# Designing a minibinder against a Pseudomonas DUF3077 protein

The site on this DUF3077 domain-containing protein from Pseudomonas posed a mixed chemical problem. A strand edge offered backbone hydrogen bonds, the adjoining strands and helices exposed hydrophobic side chains, and acidic residues lay among them. A 64-residue minibinder had to meet all three with a short strand, two helices and their loops.

Target sequence: MTRRPVATTRAHPFGPSAGPALFTVNPSVPIHDALELASNMLRCVHELVITISDGDTNGQEIFAVQYLTEMAKALVEAAAEGVWDEERAQ

Starting binder: MKRRISDFLRPPPDAPSSEDLEAIYRAVKRIVDREAKDPDSSDSGRRRLELLRDLVDFLEPILR

Computed backbone of the complex, before any changes:
């Protein structure tokens, strides 16, 4: 019987600034789920950027863009680390 | 099934409060409050508001 492990994320500390990490991507999250959340965050970023570019902003959208982008980036990196580990185990 | 940001991300348990984290919270909270008063009824707008509310709920305990 073939064992089929589901590739999962690795713990991935990150933060919005150069200082100590404020957040961590949880380990052992199925990569599909992590990428789906990242995709949802980037969709929100895209819509906020359109709002900024139209000039219909109260100045807060750029901060939301910054942090959603960093969270999405961290989710993608944690997923990529999980894929990399799976490939090496082959 | 509904997945929350807290299922994917964790704050450090002893993170000091910081001006940056409070600025994030205030920025997202203002967007949520404004959109709740003038909702975008499209599917895209509803999903955006749901995500941003989830982010507020994720950040709020860290600041309190």
């Amino acid at each position: 019987m073939t064992r089929r492990p589901v590739a999962t994320t690795r713990a991935h500390p990150f933060g919005p600034s150069a200082g100590p990490a404020l957040f961590t991507v949880n380990p052992s999250v199925p990569i599909h789920d992590a990428l789906e959340l990242a995709s949802n965050m980037l969709r929100c970023v895209h819509e906020l950027v359109i709002t900024i570019s139209d000039g219909d902003t109260n100045g807060q959208e750029i901060f939301a863009v910054q942090y959603l982008t960093e969270m999405a980036k961290a989710l993608v990196e944690a997923a990529a680390e999980g894929v990399w580990d799976e490939e090496r185990a082959q | 099934m509904k997945r929350r940001i807290s299922d994917f991300l964790r704050p450090p348990p002893d993170a000091p409060s910081s001006e940056d984290l409070e600025a994030i919270y205030r920025a997202v909270k203002r967007i949520v409050d404004r959109e709740a008063k003038d909702p975008d009824s499209s599917d895209s707008g509803r999903r955006r508001l749901e995500l941003l509310r989830d982010l507020v709920d994720f950040l709020e305990p860290i600041l309190r």

All structures and outcomes here came from computational prediction, and none was measured at the bench. Each variant was made from, and compared with, the best design so far, called the reference. Replacements always refer to the binder.

## 1. L21E/S44R/L51I

In the starting design, L21 on the first helix lay against target F23. On the second helix, S44 hydrogen-bonded to target E47, and L51 covered target M41 and C44. The triple replacement ranked worse and was dropped. No reliable binding arrangement emerged. A carboxylate beside an aromatic ring or a β-branched residue in the helix may have been costly, but the three effects could not be separated.

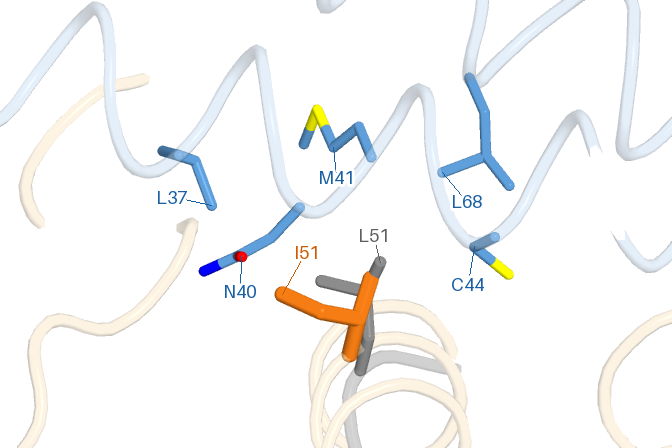
L51I near target L37, N40, M41, C44 and L68, with the old side chain in gray, the new one in orange and target residues in blue. Dashes in these pictures mark polar contacts in a single prediction; the text counts only contacts that most of the models share.

## 2. D20S/R34E/L51A

Binder D20 only grazed target S17 and Y67, and R34 brushed target N58, whereas L51 sat against target M41 and C44. This variant was a poorer predicted binder and could not be placed with confidence. Alanine may have left a hydrophobic gap, although the charge changes on the first helix could also have contributed.

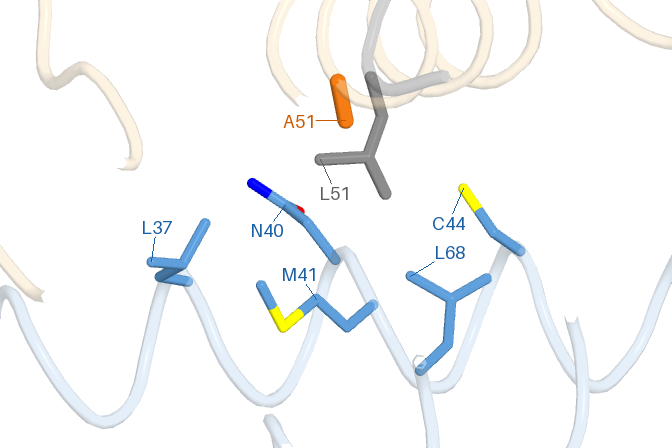
L51A with target L37, N40, M41, C44 and L68.

## 3. I31L

I31, on the binder's first helix, rested on target Q60 and E61. Leucine was predicted to be neutral, so the starting design remained the reference. L31 kept both partners, and binder P16 picked up a contact with target L22. This polar patch seemed indifferent to where the side chain branched.

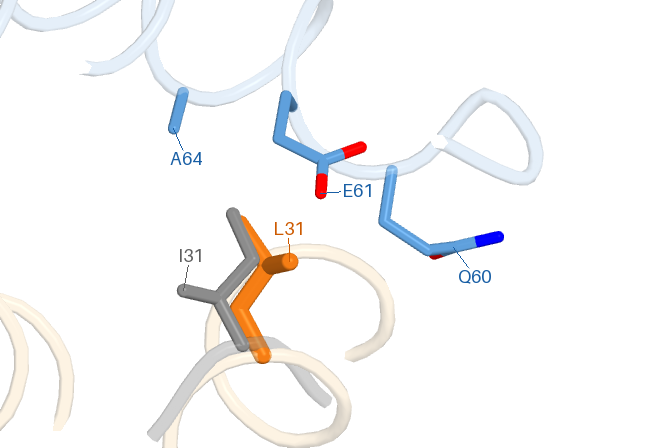
I31L beside target Q60, E61 and A64.

## 4. R34K

Further along that helix, R34 made only glancing contact with target N58. With lysine, predicted binding was essentially unchanged, and the replacement was not kept. K34 just reached target D56, which suggested that one peripheral positive charge had simply stood in for another.

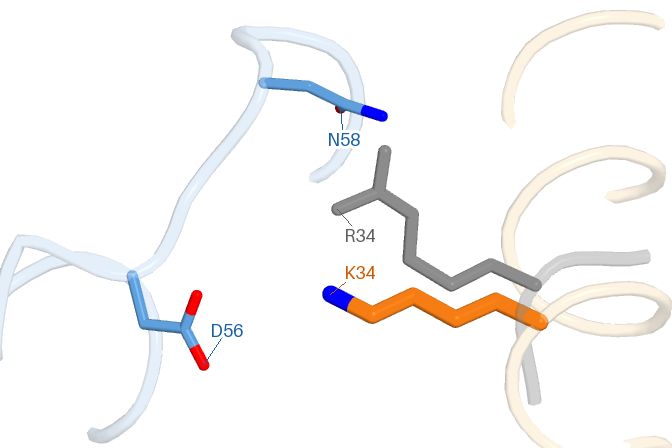
R34K near target D56 and N58.

## 5. P12A

P12, in the loop after the binder's strand, touched target L22. The alanine variant was predicted to bind more tightly and became the reference. A12 nestled against target A21, L22 and F23 and formed a backbone hydrogen bond with L22. Binder L9 also reached target L75, and binder A15 met target L22. Proline has a constrained backbone and no amide hydrogen, so its removal probably let the pairing with the target strand extend.

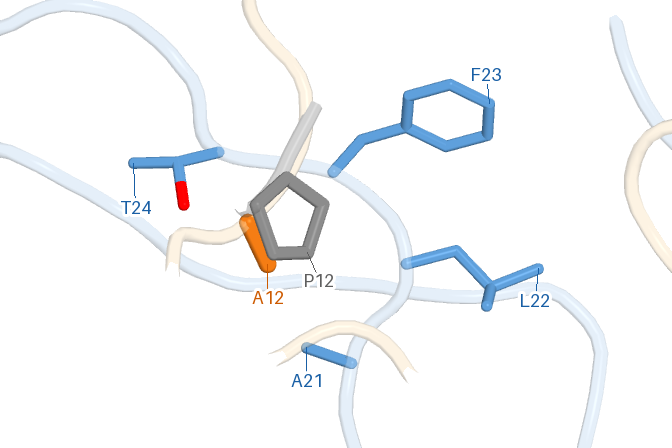
P12A alongside target A21, L22, F23 and T24.

## 6. F8Y

Just before the strand, binder F8 made a backbone hydrogen bond with target N26 and set its ring among target V29, D33, A34 and L37. Tyrosine ranked about the same, and phenylalanine stayed. Y8 preserved all of these contacts except the one with A34. The hydroxyl appeared to be tolerated without adding anything useful.

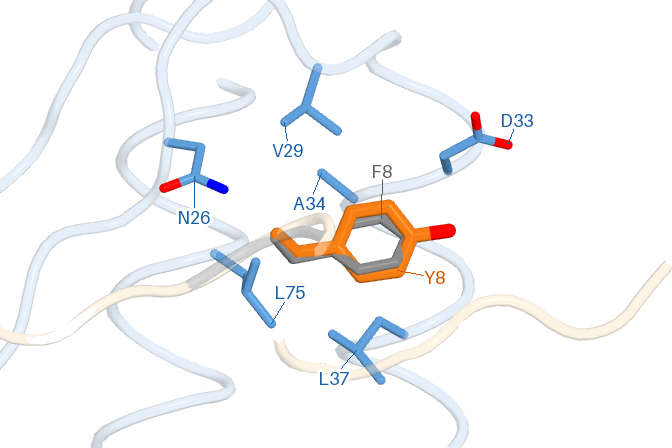
F8Y among target N26, V29, D33, A34, L37 and L75.

## 7. L51S/F58Y/I62L

All three positions lay on the second helix, where L51 contacted target M41 and C44, F58 leaned on target F23, and I62 skimmed that same ring. Predicted binding was far weaker, and the variant, which had no dependable modelled complex, was discarded. Adding hydroxyl groups at two hydrophobic contacts was a plausible cause, though no single replacement could be blamed.

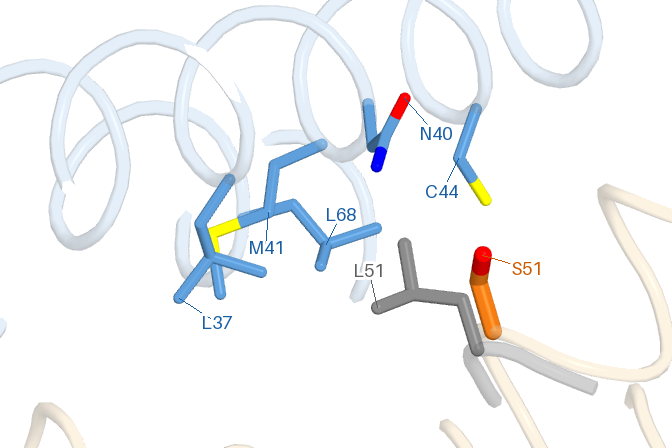
L51S with target L37, N40, M41, C44 and L68.

## 8. L9N

From the binder's strand, L9 pointed into a pocket formed by target F14, V25, M71 and L75. Asparagine was predicted to be strongly deleterious and was rejected. The binder no longer had a well-defined position on the target. Although close to leucine in size, asparagine would probably have had to shed water from its amide without finding polar partners in the pocket.

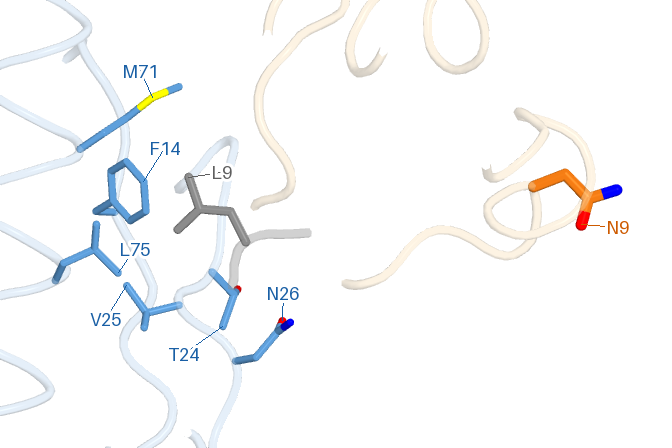
L9N, laid onto the earlier design's pose, with target F14, V25, M71 and L75.

## 9. L9F

The same leucine, enclosed by target F14, V25, M71 and L75, was next replaced with phenylalanine. The result was a better predicted binder and became the reference. F9 touched the same residues, so the gain probably came from a larger nonpolar side chain filling the pocket more completely, perhaps helped by aromatic contact with target F14. That reading also fitted the asparagine result.

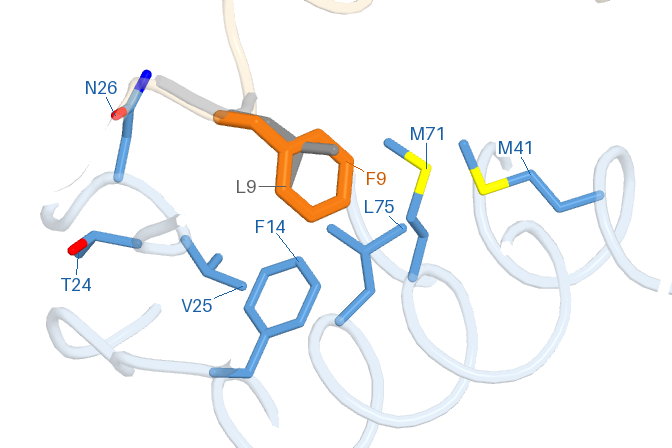
L9F among target F14, V25, M41, M71 and L75.

## 10. D7R/L21I/R48L

Binder D7, in the opening loop, had a backbone hydrogen bond to target N26, and L21 touched target F23. R48, on the second helix, lay against target C44 and E47 and formed a salt bridge with the latter. The combination ranked better, and all three replacements were carried forward.

R7 kept the hydrogen bond and added a salt bridge to target D33, while I21 contacted target L22 as well as F23. Binder L48 gave up the salt bridge and settled against target C44 and L48. Elsewhere, binder F9 gained target M41 and binder L51 gained target L68, while binder S44 lost its hydrogen bond to target E47 and binder L52 left target C44. Better charge matching and extra hydrophobic contact were both plausible reasons, but neither was tested alone.

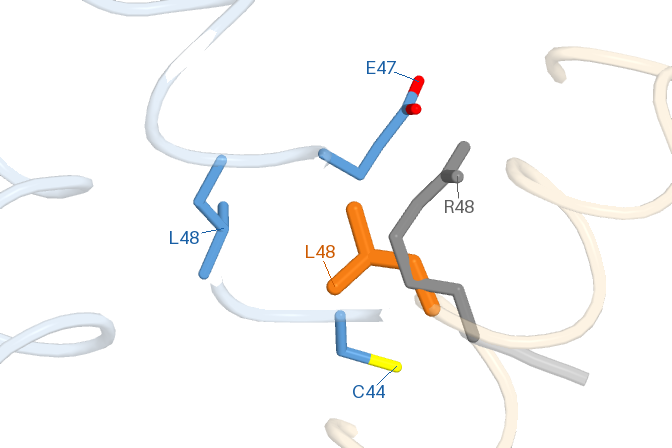
R48L facing target C44, E47 and L48.

## 11. F58K

Late in the second helix, binder F58 rested against target F23. With lysine there, the design was predicted to bind far more weakly and was set aside. No trustworthy complex was obtained. The likely cost was trading a contact between aromatic rings for a charge beside a nonpolar surface.

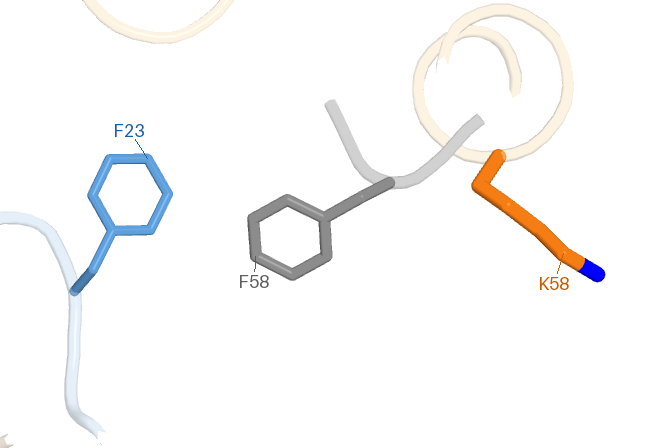
F58K, superimposed on the earlier design's pose, beside target F23.

## 12. A12P

This replacement restored the original proline where binder A12 contacted target A21, L22 and F23 and hydrogen-bonded to the L22 backbone. It ranked far worse, so alanine stayed. The binder could not be positioned reliably, consistent with proline disrupting the backbone pairing. The contacts did not explain why the penalty was so large when the starting design had accommodated proline.

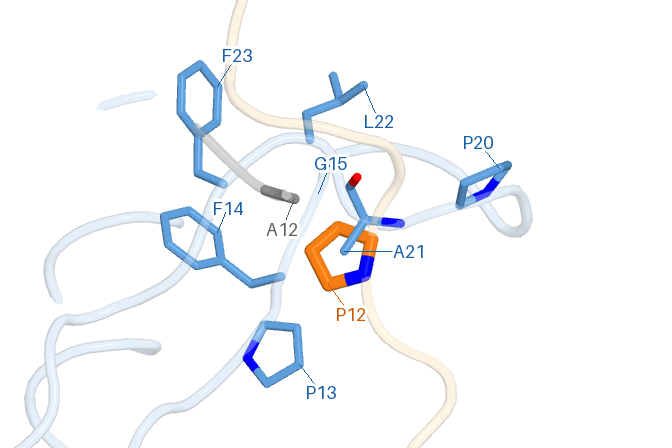
A12P, laid onto the earlier design's pose, near target F14, P20, A21, L22 and F23.

## 13. D40Y

D40, in the loop between the binder's helices, sat near the like-charged target E47. Tyrosine was predicted to be neutral and was not adopted. Y40 found no lasting partner on the target. Any repulsion it relieved was probably small, as is common for charges exposed to water.

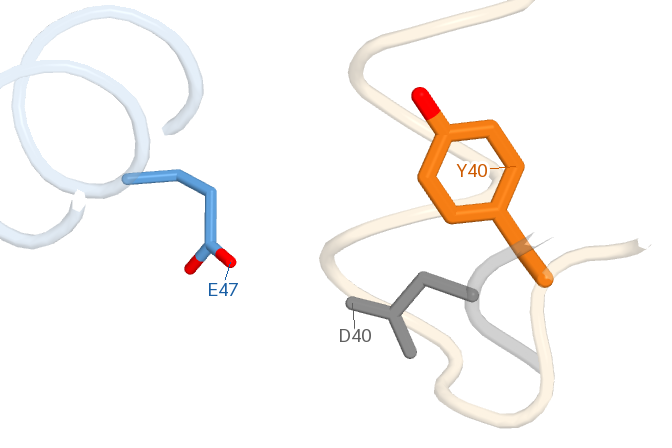
D40Y near target E47.

## 14. I24R

On the first helix, binder I24 lay against target Y67. Predicted binding was stronger with arginine, and this variant became the reference. R24 retained target Y67, added target F23 and formed a salt bridge with target E70, while binder V28 also came to touch Y67. Arginine probably suited the spot because its long aliphatic stem could lie along the aromatic rings while its charged tip reached the carboxylate.

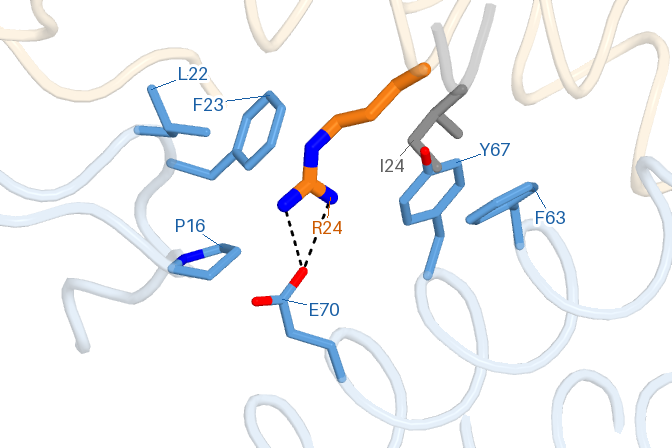
I24R with target L22, F23, F63, Y67 and E70.

## 15. R10Q/R34Q/F58L

Binder R10 paired with the backbone of target T24, rested against that residue and hydrogen-bonded to target N26. In this reference, R34 formed salt bridges with target D56 and E61 and touched N58, while F58 still met target F23. Together, the replacements were predicted to be strongly deleterious, and none was kept.

Q10 held the hydrogen bonds but lost the packing against target T24, Q34 had no persistent contact, and L58 still touched target F23. Binder I5 shifted from target M41 to L37, and binder R24 and A27 gained target F63. Binder R3 and D20 lost their packing against target E36 and L22, respectively. The damage could have come from the lost charges, the smaller side chain at position 58 or the wider rearrangement.

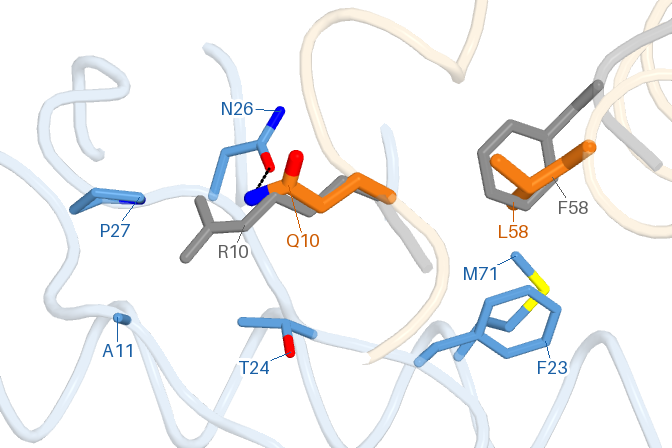
R10Q and F58L with target F23, T24, N26 and M71.

## 16. S17D

Binder S17, in the loop before the first helix, had no stable contact with the target. The aspartate variant ranked level with the reference, which was retained. D17 made no stable contact either, so the new charge was presumably too remote to matter.

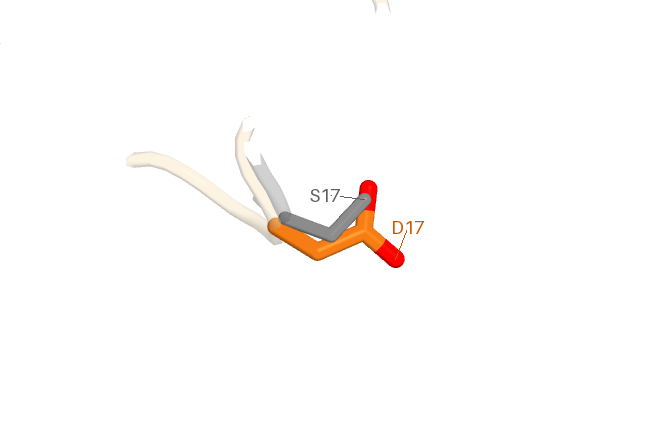
S17D, with no target residue close enough to be drawn.

## 17. A15G

In the same loop, binder A15 touched target L22. Glycine left predicted binding about the same and was not carried forward. The contact disappeared along with the methyl group, while binder R24 gained one with L22. Either the alanine had contributed little or the new contact made up for it.

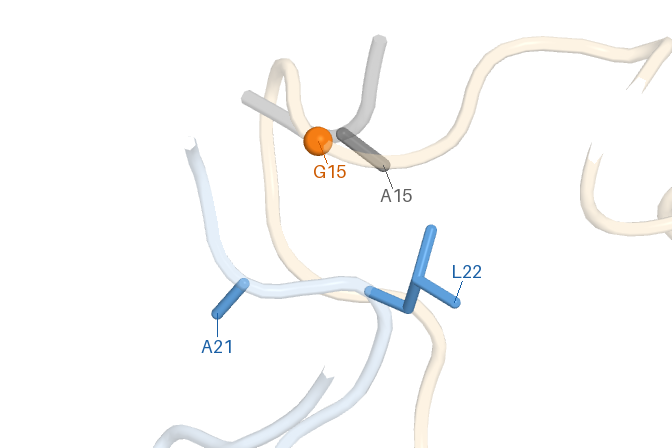
A15G beside target A21 and L22.

## 18. R34Y

Binder R34, which bridged to target D56 and E61 and lay against N58, was replaced with tyrosine. The change was predicted to be neutral, and arginine stayed. Y34 kept only the contact with target N58. The salt bridges therefore seemed dispensable, and their loss alone was unlikely to explain variant 15.

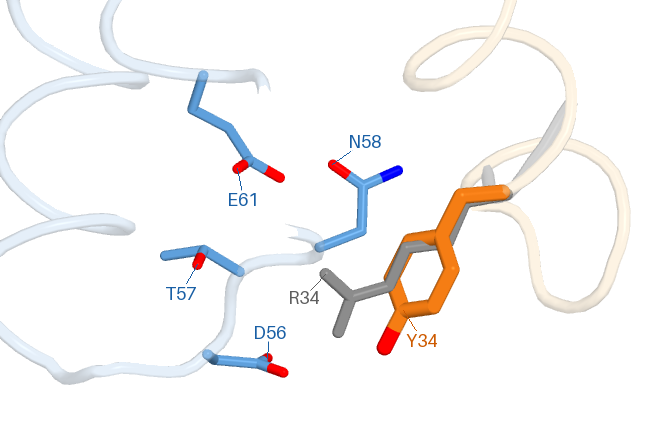
R34Y near target D56, T57, N58 and E61.

## 19. P16L

Binder P16 was another loop residue resting on target L22. Leucine ranked neither better nor worse and was not adopted. L16 had no consistent target contact, and binder R10 lost its packing against target T24. Both contacts appeared to be minor.

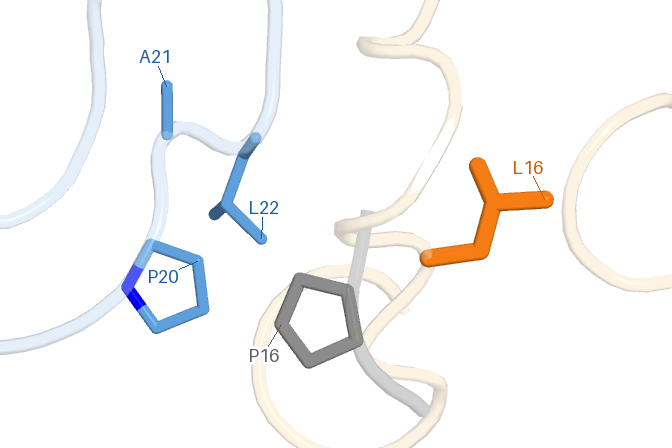
P16L near target P20, A21 and L22.

## The final design and what the predictions favored

The best design was variant 14, which carried D7R/L9F/P12A/L21I/I24R/R48L. It ranked far better than the starting design, and its interface was predicted with confidence.

Final binder: MKRRISRFFRPAPDAPSSEDIEARYRAVKRIVDREAKDPDSSDSGRRLLELLRDLVDFLEPILR

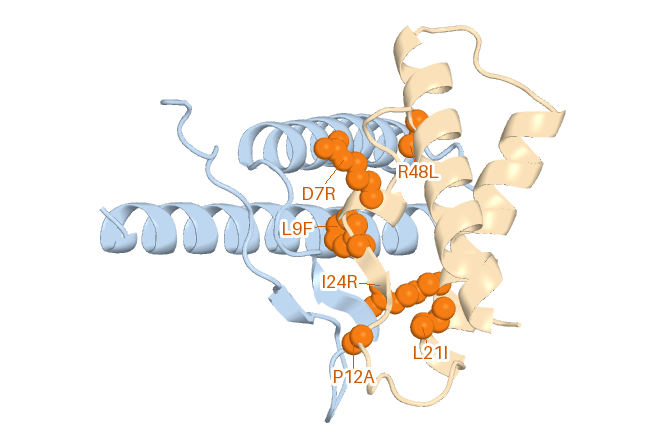
The whole final complex, with the target in pale blue, the binder in pale orange and side chains that differ from the start as orange spheres.

The predictions favored a binder whose residues 8, 10 and 12 paired with the backbone of target N26, T24 and L22, with alanine preferred to proline at position 12. Position 9 called for a large hydrophobic side chain in the pocket of target F14, V25, M41, M71 and L75, and phenylalanine was the best tried. Either phenylalanine or tyrosine served at position 8.

On the helices, the predictions favored arginine at position 24, spanning target F23, Y67 and E70. Nonpolar residues at binder positions 21, 48, 51, 55, 58 and 59 covered the surface around target F23, M41, C44 and M71. Support for binder R7, I21, L48 and L51 came only from combined replacements, and positions 55 and 59 were never varied.

The clearest things to avoid were a polar side chain at position 9, proline at 12 and lysine at 58, and every variant that altered binder L51 also ranked worse. Single replacements at binder positions 15, 16, 17, 31, 34 and 40 made little predicted difference, even when they removed salt bridges. Above all, the predictions favored keeping the backbone pairing intact and the target's hydrophobic surface well covered.